# A nanobody against an ArsR-type helix-turn-helix domain

The binder covers a surface formed by two helices and their adjoining loops, where acidic side chains lie among small and hydrophobic ones. The target is an HTH arsR-type domain-containing protein from Gemmatimonadota, and its sequence here may be just one domain of that protein.

Target sequence: MPNTHLVRAIEPAALARAADIIKLLGHAERLKIVEVLENNAATVTEIQDALDLPQAIVSQHLAKMRGCDIVAARRDGNHVYYRIVEPKVHHILNCIRHCDT

The binder is a nanobody of 124 residues, numbered sequentially along the chain.

Starting design: QVQLQESGGGLVQAGGSLRLSCAASEHTYRLNVLGWFRQAPGKEREFVAAIRTKSDKTYYADSVKGRFTISRDNAKRTQYLQMSSLKPEDTAVYYCAATGPLLARFPAELFEYWGQGTQVTVSS

A model of the two together, with the target as the first chain:
């Protein structure tokens, strides 16, 4: 006897947005960057330090994520801080964090 | 559930040395930062030192740089704070701490696990 599972329909715009987010986050280094940013906005130097990555690599990843509105930059004095602005990133990280398989 | 337990606190004269230890109840591959904080009476808990478990990179508050060294022994599930050239202003309850997330900075509120604290008293 088949079980019927009723799930909410995903709006077409939300589906397209989610596809863009998933495509961009399909990179281990970009996932690590958003993990660093999850609790604190951070500068490129702080992200470099936390992940042990070259500045050029971190900057390229941030530029791609900024272009997709996953992160935003805010200038505060002589420093530029990046923060997550896409709420779905937090959900994706939580899923990864709680996946047993 | 990680439980942390400090040891090695006590009374020491100014200029002396002391080594604090902090044992963890179990390994967890998810701990990315280990740290030490301290709190003097009537003051806020302040950062002392941190070590990243993946890279062993270390970080120190300016007030302790050159005098304190954080280290760890993964096989014993233990982190250490070696304190040298102790001053009366180092008098505080010292707490070991640990957290799973990768952190850009080390504010106390982002640490998930805490020891109960060990008193360090530095006399003149």
């Amino acid at each position: 006897m088949p079980n019927t599972h009723l799930v909410r329909a995903i709006e077409p715009a939300a589906l397209a947005r989610a596809a863009d987010i998933i495509k961009l986050l399909g990179h281990a280094e970009r996932l690590k960057i958003v993990e660093v940013l999850e609790n604190n906005a951070a500068t490129v130097t702080e992200i470099q330090d936390a992940l042990d990555l070259p500045q050029a690599i971190v900057s390229q990843h941030l530029a791609k994520m900024r272009g997709c509105d996953i992160v935003a930059a805010r200038r505060d004095g002589n420093h530029v801080y990046y923060r997550i602005v896409e709420p779905k990133v937090h959900h994706i990280l939580n899923c990864i964090r709680h996946c047993d398989t | 559930q990680v439980q942390l337990q400090e040891s090695g606190g006590g009374l020491v004269q100014a200029g002396g040395s002391l080594r604090l230890s902090c044992a963890a109840s179990e390994h967890t591959y998810r701990l990315n930062v280990l740290g030490w904080f301290r709190q003097a009476p009537g003051k806020e808990r302040e950062f002392v030192a941190a070590i990243r478990t993946k890279s062993d990179k270390t970080y120190y508050a300016d007030s302790v740089k050159g005098r304190f060294t954080i280290s760890r022994d993964n096989a014993k599930r233990t982190q250490y704070l070696q304190m040298s050239s102790l001053k009366p202003e180092d008098t505080a309850v010292y707490y070991c701490a640990a957290t799973g997330p990768l952190l850009a900075r080390f504010p106390a509120e982002l640490f998930e696990y805490w020891g109960q604290g060990t008193q360090v008293t530095v006399s003149s």

Structures and outcomes alike are computed, not measured: every change in binding reflects how a predictive model scores that variant's interface.

At the start, the binder's CDR2 meets target Asp49 through Arg52, Lys57 and Tyr59. In CDR3, Leu102 lies against target Glu35, Val36 and Leu51, Arg105 pairs with target Glu46, and Leu110 rests on target Asn39. Every swap is made in the binder, and each mutant is built on the running best and compared with it.

## 1. Positions 101 and 102

Changing proline 101 to lysine and leucine 102 to phenylalanine, both in CDR3, gives a mutant that is superior by the score. Leu102 lay against target Glu35, Val36 and Leu51. Phe102 keeps Leu51, reaches Lys32 and hydrogen-bonds to Glu35 through its backbone. Position 101 goes from grazing target Asn39 to grazing Glu35.

In CDR2, Arg52 trades its salt bridge with target Asp49 for packing and a bond to that residue's backbone, while Tyr59 loses its hold there. The ring may cover the hydrophobic patch better, but neither swap can be credited alone. Both are carried forward.

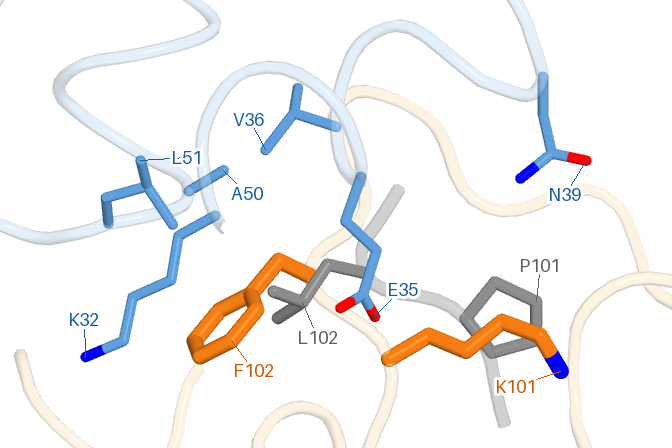
Leucine 102 to phenylalanine and proline 101 to lysine near target Lys32, Glu35 and Leu51, with old side chains gray, new ones orange and target residues blue. Only one of the repeated predictions is pictured each time, with dashes for its possible hydrogen bonds; the text counts only contacts that most of the models share.

## 2. Positions 52 and 105

With arginine 52 to lysine in CDR2 and arginine 105 to tyrosine in CDR3, the mutant is far inferior by the score. Arg52 sat on target Asp49 and Ala50, while Arg105 made a salt bridge to target Glu46 and a hydrogen bond to the Ala41 backbone. The mutant cannot be placed reliably, so its contacts are unknown. Tyrosine cannot form that salt bridge, though either swap could be responsible, and neither is kept.

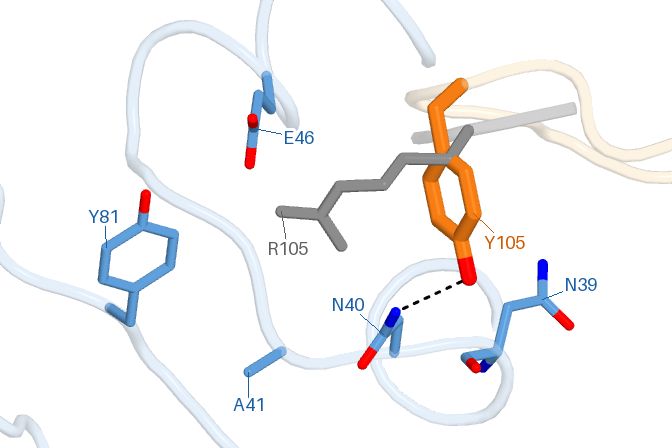
Arginine 105 to tyrosine near target Asn40, Ala41 and Glu46.

## 3. Positions 102 and 105

Phenylalanine 102 to tyrosine, together with arginine 105 to asparagine, proves inferior by the score. Tyr102 still covers target Lys32 and Leu51, but its backbone bond moves from Glu35 to Asn39. The short, neutral Asn105 only brushes target Asn40, giving up both Glu46 and Ala41. That loss is a plausible cause, though the swaps are not separated. The running best stands.

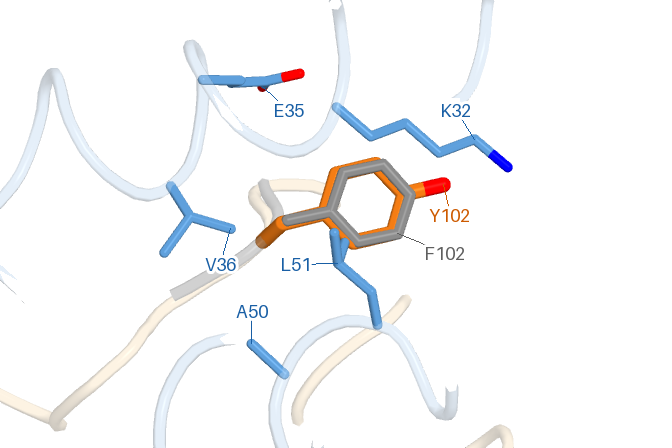
Phenylalanine 102 to tyrosine beside target Lys32, Glu35 and Leu51.

## 4. Positions 101 and 102

The pairing of lysine 101 to glutamate and phenylalanine 102 to proline is inferior to the running best. Glu101 gains a salt bridge with target Arg97 but brings negative charge close to target Glu35. Pro102 sits on target Glu35 and Val36, without the ring's reach to Lys32 and Leu51 or its backbone bond. Binder Leu103 newly meets target Asn39. Repulsion and lost packing may both contribute, and the pair is dropped.

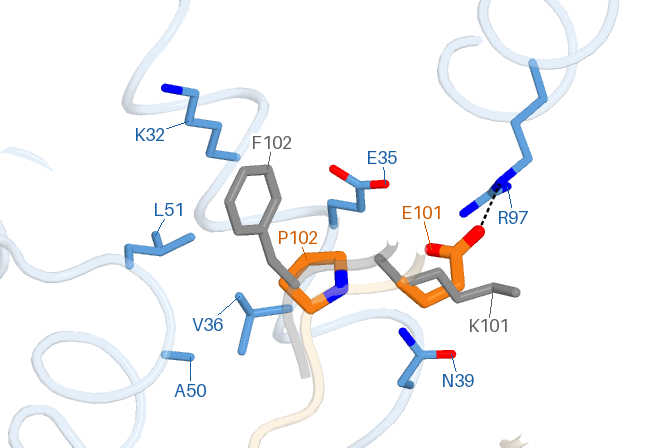
Phenylalanine 102 to proline and lysine 101 to glutamate, with target Lys32, Glu35, Leu51 and Arg97.

## 5. Position 104

Alanine 104 to lysine, in CDR3, is inferior by a wide margin. Ala104 lightly touches target Val36, Asn40, Ala42, Glu46 and Ala50, and the mutant has no dependable pose. So many faint contacts around one methyl group suggest a tight recess, with too little room for lysine despite the nearby acid. Alanine stays.

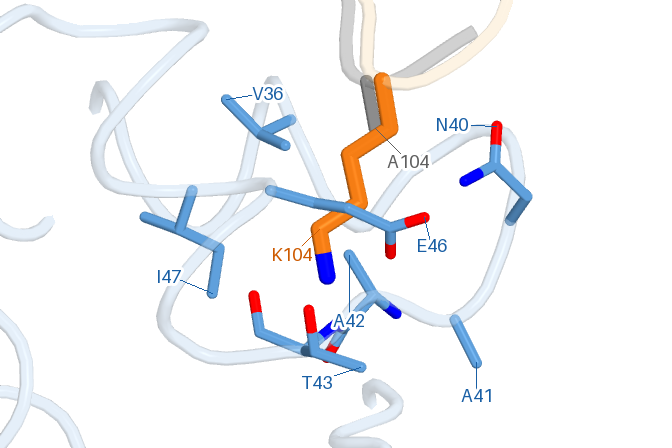
Alanine 104 to lysine, laid onto the earlier design's pose among target Val36, Asn40, Ala42 and Glu46.

## 6. Position 54

Swapping lysine 54 to arginine in CDR2 leaves the score essentially level. Lys54 rested against target Asp52, whereas Arg54 lies near the like charge of target Lys32. The shift looks unfavorable, so the contacts do not explain the tie. The running best keeps lysine.

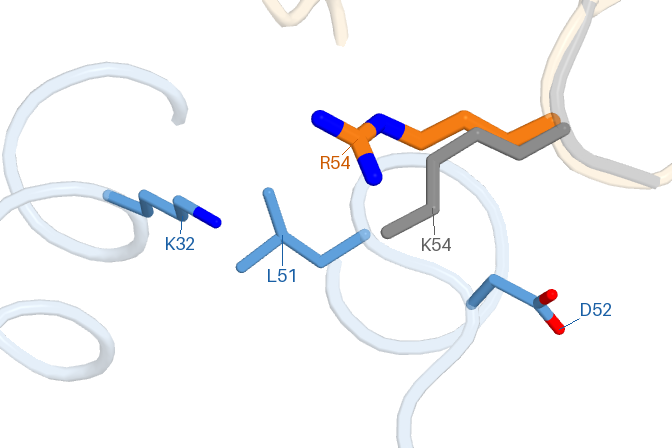
Lysine 54 to arginine near target Lys32, Leu51 and Asp52.

## 7. Positions 59 and 110

The score ranks tyrosine 59 to arginine in CDR2, combined with leucine 110 to asparagine in CDR3, as inferior. Tyr59 skimmed target Asp49, and Arg59 finds no lasting partner, while binder Lys57 stops packing on Asp49. Asn110 preserves the contact with target Asn39 and adds a hydrogen bond to Asn40. An exposed bond competes with water and may be worth little, but the loss cannot be assigned to one swap. Neither is retained.

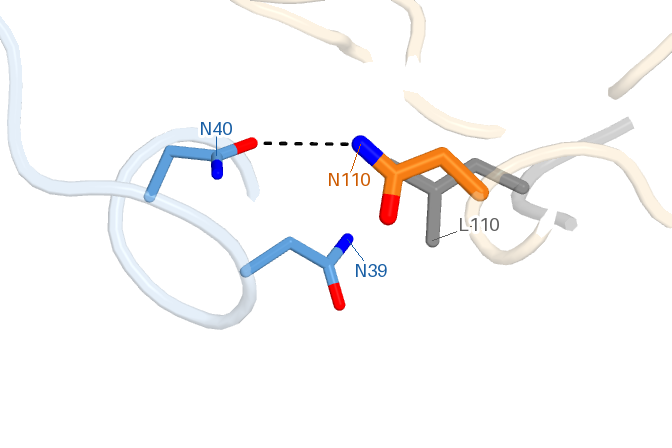
Leucine 110 to asparagine beside target Asn39 and Asn40.

## 8. Position 103

Leucine 103 to valine, in CDR3, comes out superior by the score. Leucine only grazed target Ala50, and valine is just as lightly engaged with Val36 and Ala50. The clearer change is next door, where binder Phe102 now packs against target Glu35. The shorter, branched side chain may help the loop settle into place. This mutant becomes the running best.

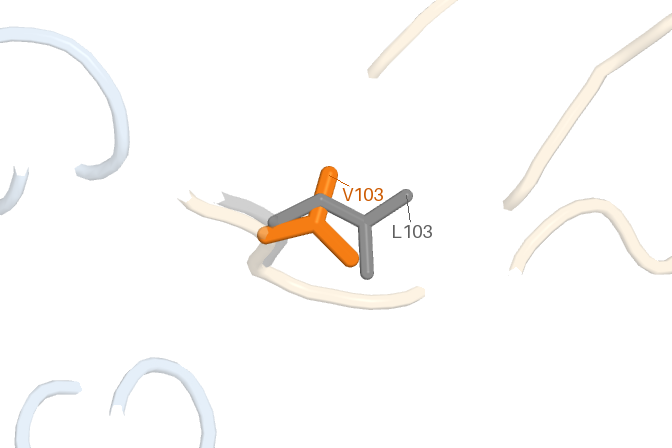
Leucine 103 to valine, with no target residue close enough to be drawn.

## 9. Position 104

By the score, alanine 104 to isoleucine is far inferior. Where alanine made faint contacts, isoleucine presses on target Asn40, Ala42 and Glu46, and binder Arg105 loses its bond to the target's Ala41 backbone. The added bulk seems to disturb its neighbor, so closer packing need not mean a better fit. The swap is discarded.

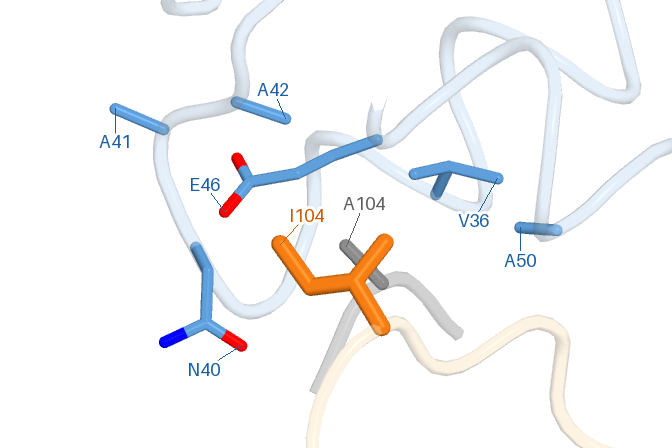
Alanine 104 to isoleucine among target Val36, Asn40, Ala42 and Glu46.

## 10. Positions 59 and 110

A mutant carrying tyrosine 59 to histidine and leucine 110 to histidine is inferior by the score. His59 turns a faint contact with target Asp49 into a hydrogen bond, and binder Arg52 regains its salt bridge there. His110 rests on target Asn39 as leucine did. These apparent gains do not account for the result, and the running best is unchanged.

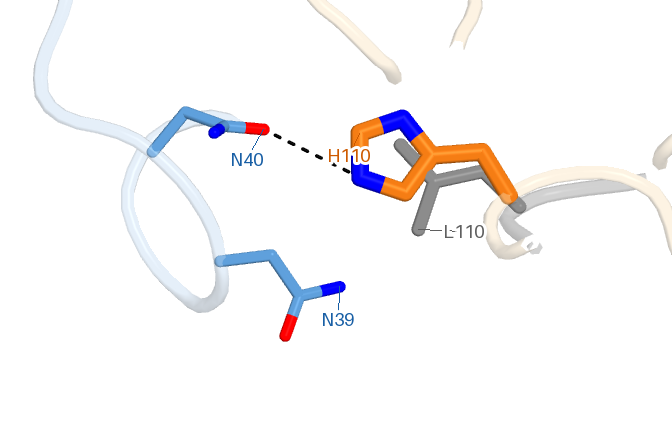
Leucine 110 to histidine beside target Asn39 and Asn40.

## 11. Position 105

On its own, arginine 105 to tryptophan makes the design far inferior by the score. Tryptophan lies against target Asn40 but forms neither the salt bridge with Glu46 nor the bond to the Ala41 backbone. This single swap suggests that the site needs arginine's charge and hydrogen-bond donors more than a broad ring. Arg105 remains.

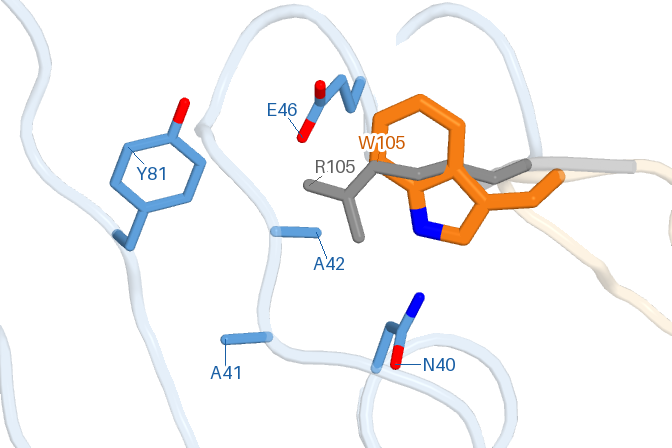
Arginine 105 to tryptophan near target Asn40, Ala41 and Glu46.

## 12. Positions 29 and 52

Tyrosine 29 to aspartate in CDR1, with arginine 52 to tyrosine in CDR2, yields a superior score. Position 29 has no stable target contact before or after. Tyr52 lies on target Asp49 and Ala50 as arginine did, but without the bond to the Asp49 backbone. Binder Ser55 now supplies that bond and packs on target Asp49 and Asp52, while binder Lys57 loses its salt bridge with Asp49.

The ring may let CDR2 seat more snugly, although an indirect effect of Asp29 cannot be excluded. Both swaps enter the running best.

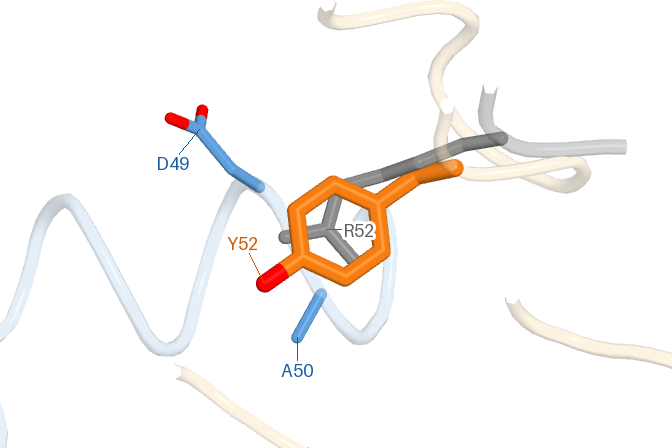
Arginine 52 to tyrosine against target Asp49 and Ala50.

## 13. Position 104

Alanine 104 to leucine scores as far inferior. Leucine packs against target Val36, Asn40, Ala42 and Glu46, and the effects spread. Binder Phe102 loses target Lys32 and its backbone bonds to Glu35 and Val36, the latter also present in the running best. It packs on Val36 instead, and binder Lys54 meets target Leu51. As with lysine and isoleucine, crowding is the likely cause, and alanine is retained.

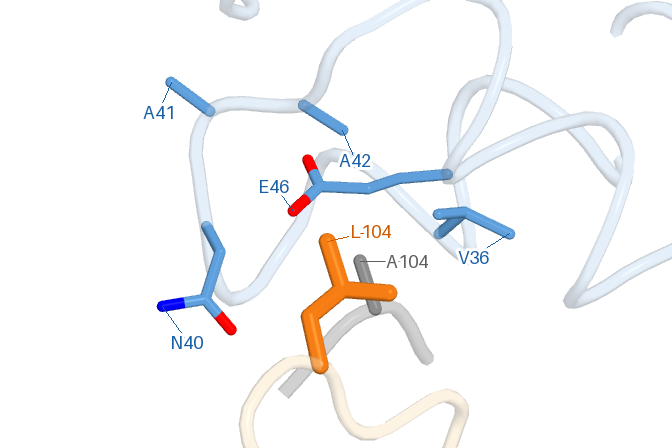
Alanine 104 to leucine among target Val36, Asn40, Ala42 and Glu46.

## 14. Position 102

The score puts phenylalanine 102 to isoleucine far below the running best. Phe102 spans target Lys32, Glu35 and Leu51, with its backbone bonded to Glu35 and the Val36 backbone. Ile102 covers only target Glu35 and Val36, and its backbone bonds to Asn39 instead. Hydrophobicity alone appears insufficient without the ring's reach, so phenylalanine stays.

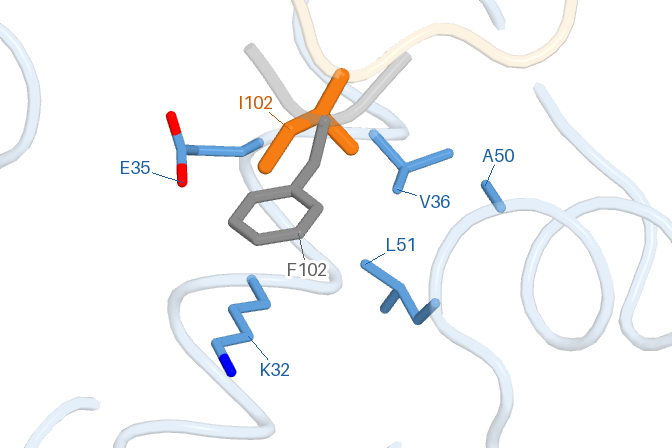
Phenylalanine 102 to isoleucine near target Lys32, Glu35, Val36 and Leu51.

## 15. Positions 52 and 102

Taking tyrosine 52 to arginine and phenylalanine 102 to tyrosine gives an inferior score. Arg52 again bonds to the backbone of target Asp49, and binder Lys57 recovers its salt bridge there, but binder Ser55 loses its contacts with target Asp49 and Asp52. Tyr102 keeps most of the ring's contacts, though not the backbone bond with target Val36. Either loss could matter, and neither swap is carried forward.

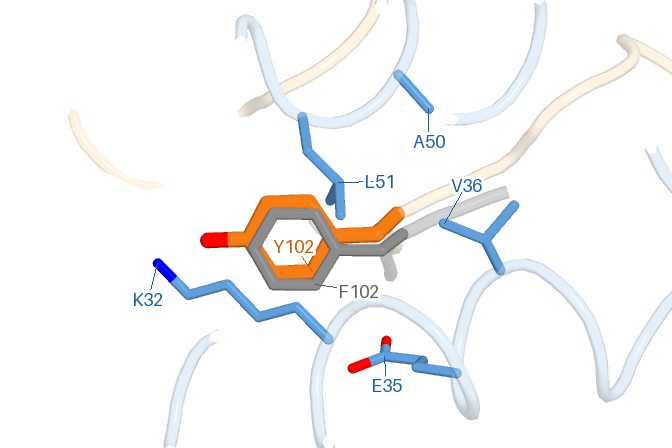
Phenylalanine 102 to tyrosine with target Lys32, Glu35, Val36 and Leu51.

## 16. Positions 57 and 105

Lysine 57 to histidine in CDR2, alongside arginine 105 to histidine, is inferior by a large margin. His57 keeps lysine's packing on target Asp49 and adds a hydrogen bond. His105, shorter than arginine and mostly neutral, retains target Asn40 but loses Glu46 and Ala41. The tryptophan result points to position 105 as the likelier cause, though His57 is not tested alone. The running best holds.

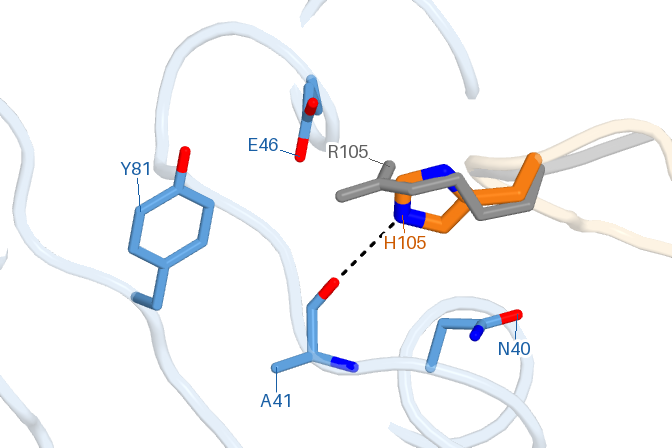
Arginine 105 to histidine near target Asn40, Ala41 and Glu46.

## 17. Position 102

As a lone swap, phenylalanine 102 to proline is far inferior by the score. Only the packing on target Glu35 survives, with Lys32, Leu51 and both backbone bonds gone. Proline is compact, lacks a backbone NH and restricts the loop's shape, any of which could hurt here. It is not adopted.

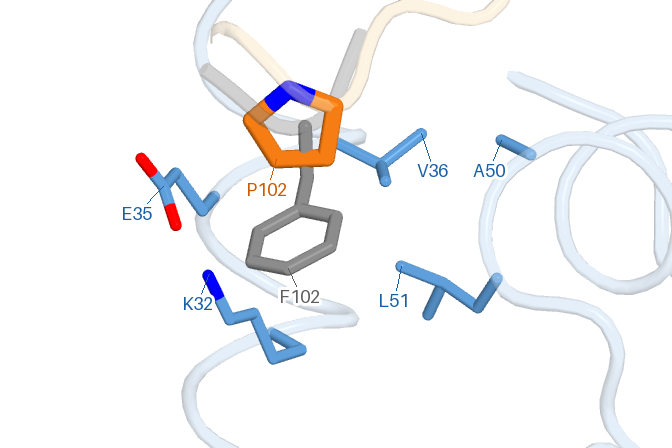
Phenylalanine 102 to proline near target Lys32, Glu35, Val36 and Leu51.

## 18. Position 52

With tyrosine 52 to leucine, the design ranks as inferior. Leucine still touches target Asp49 but no longer Ala50. Binder Ser55 loses target Asp52, and binder Tyr59 loses the hydrogen bond to Asp49 that it makes in the running best. The larger, flat ring seems to support the surrounding CDR2 contacts better, and Tyr52 is kept.

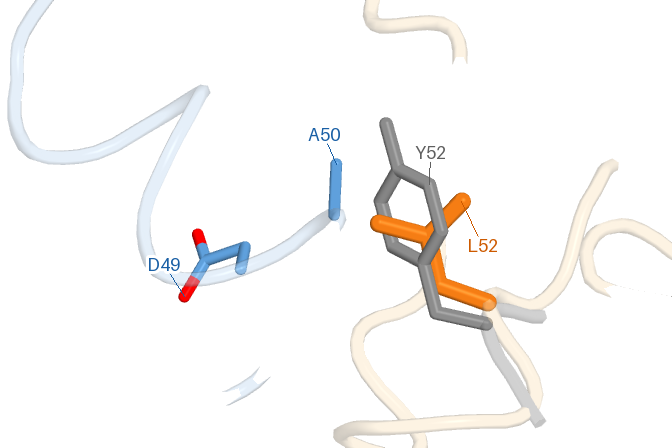
Tyrosine 52 to leucine beside target Asp49 and Ala50.

## 19. Position 102

Phenylalanine 102 to serine produces a far inferior score. Like isoleucine, serine sits on target Glu35 and Val36 and bonds to Asn39 through its backbone, leaving Lys32 and Leu51. Binder Tyr59 gains packing on target Asp49, evidently too little to compensate. The shared pattern suggests that both side chains lack the reach this patch needs. The running best is unaltered.

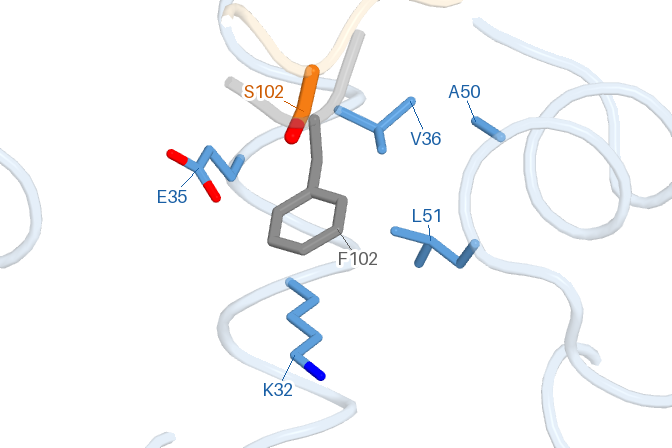
Phenylalanine 102 to serine near target Lys32, Glu35, Val36 and Leu51.

## The resulting design

The overall best is mutant 12, which differs from the start by Asp29, Tyr52, Lys101, Phe102 and Val103. It is far superior to the starting design by the score, and its interface is predicted with confidence, although whether it really binds is unknown.

Final design: QVQLQESGGGLVQAGGSLRLSCAASEHTDRLNVLGWFRQAPGKEREFVAAIYTKSDKTYYADSVKGRFTISRDNAKRTQYLQMSSLKPEDTAVYYCAATGKFVARFPAELFEYWGQGTQVTVSS

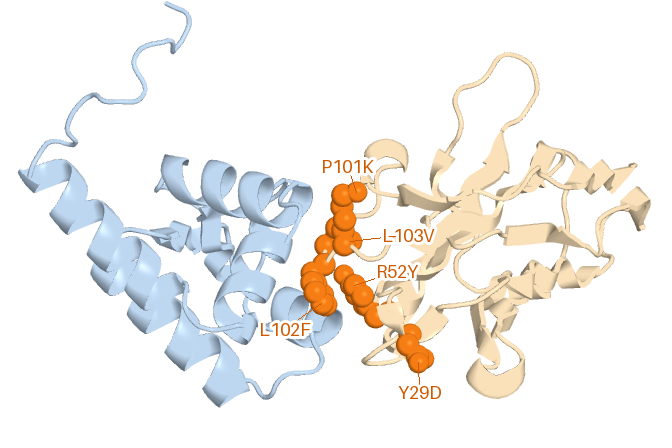
The whole final complex, with the target pale blue, the binder pale orange and the side chains that differ from the start as orange spheres.

## What the predictions favor on this target

The predictions favor an interface carried mainly by CDR3. Binder position 102 does best with phenylalanine, spanning target Lys32, Glu35 and Leu51. Isoleucine, proline and serine each cost heavily, and tyrosine appears only in inferior pairs. Position 105 favors arginine, which reaches both target Glu46 and the Ala41 backbone, and every mutant replacing it is inferior. Between them, valine is preferred to leucine at 103, and 104 should stay as small as alanine.

In CDR2, the modelled interface centers on target Asp49, with binder Tyr52 packing across it and Ala50, supported by Ser55, Lys57 and Tyr59. A salt bridge there does not appear necessary. Binder Leu110 on target Asn39 is worth retaining, though it is changed only in pairs, and the separate contributions of binder Asp29 and Lys101 remain unknown.

The changes to avoid are bulk at 104, loss of the ring at 102 and loss of arginine at 105. Extra packing or hydrogen bonds elsewhere do not make up for these in predicted binding.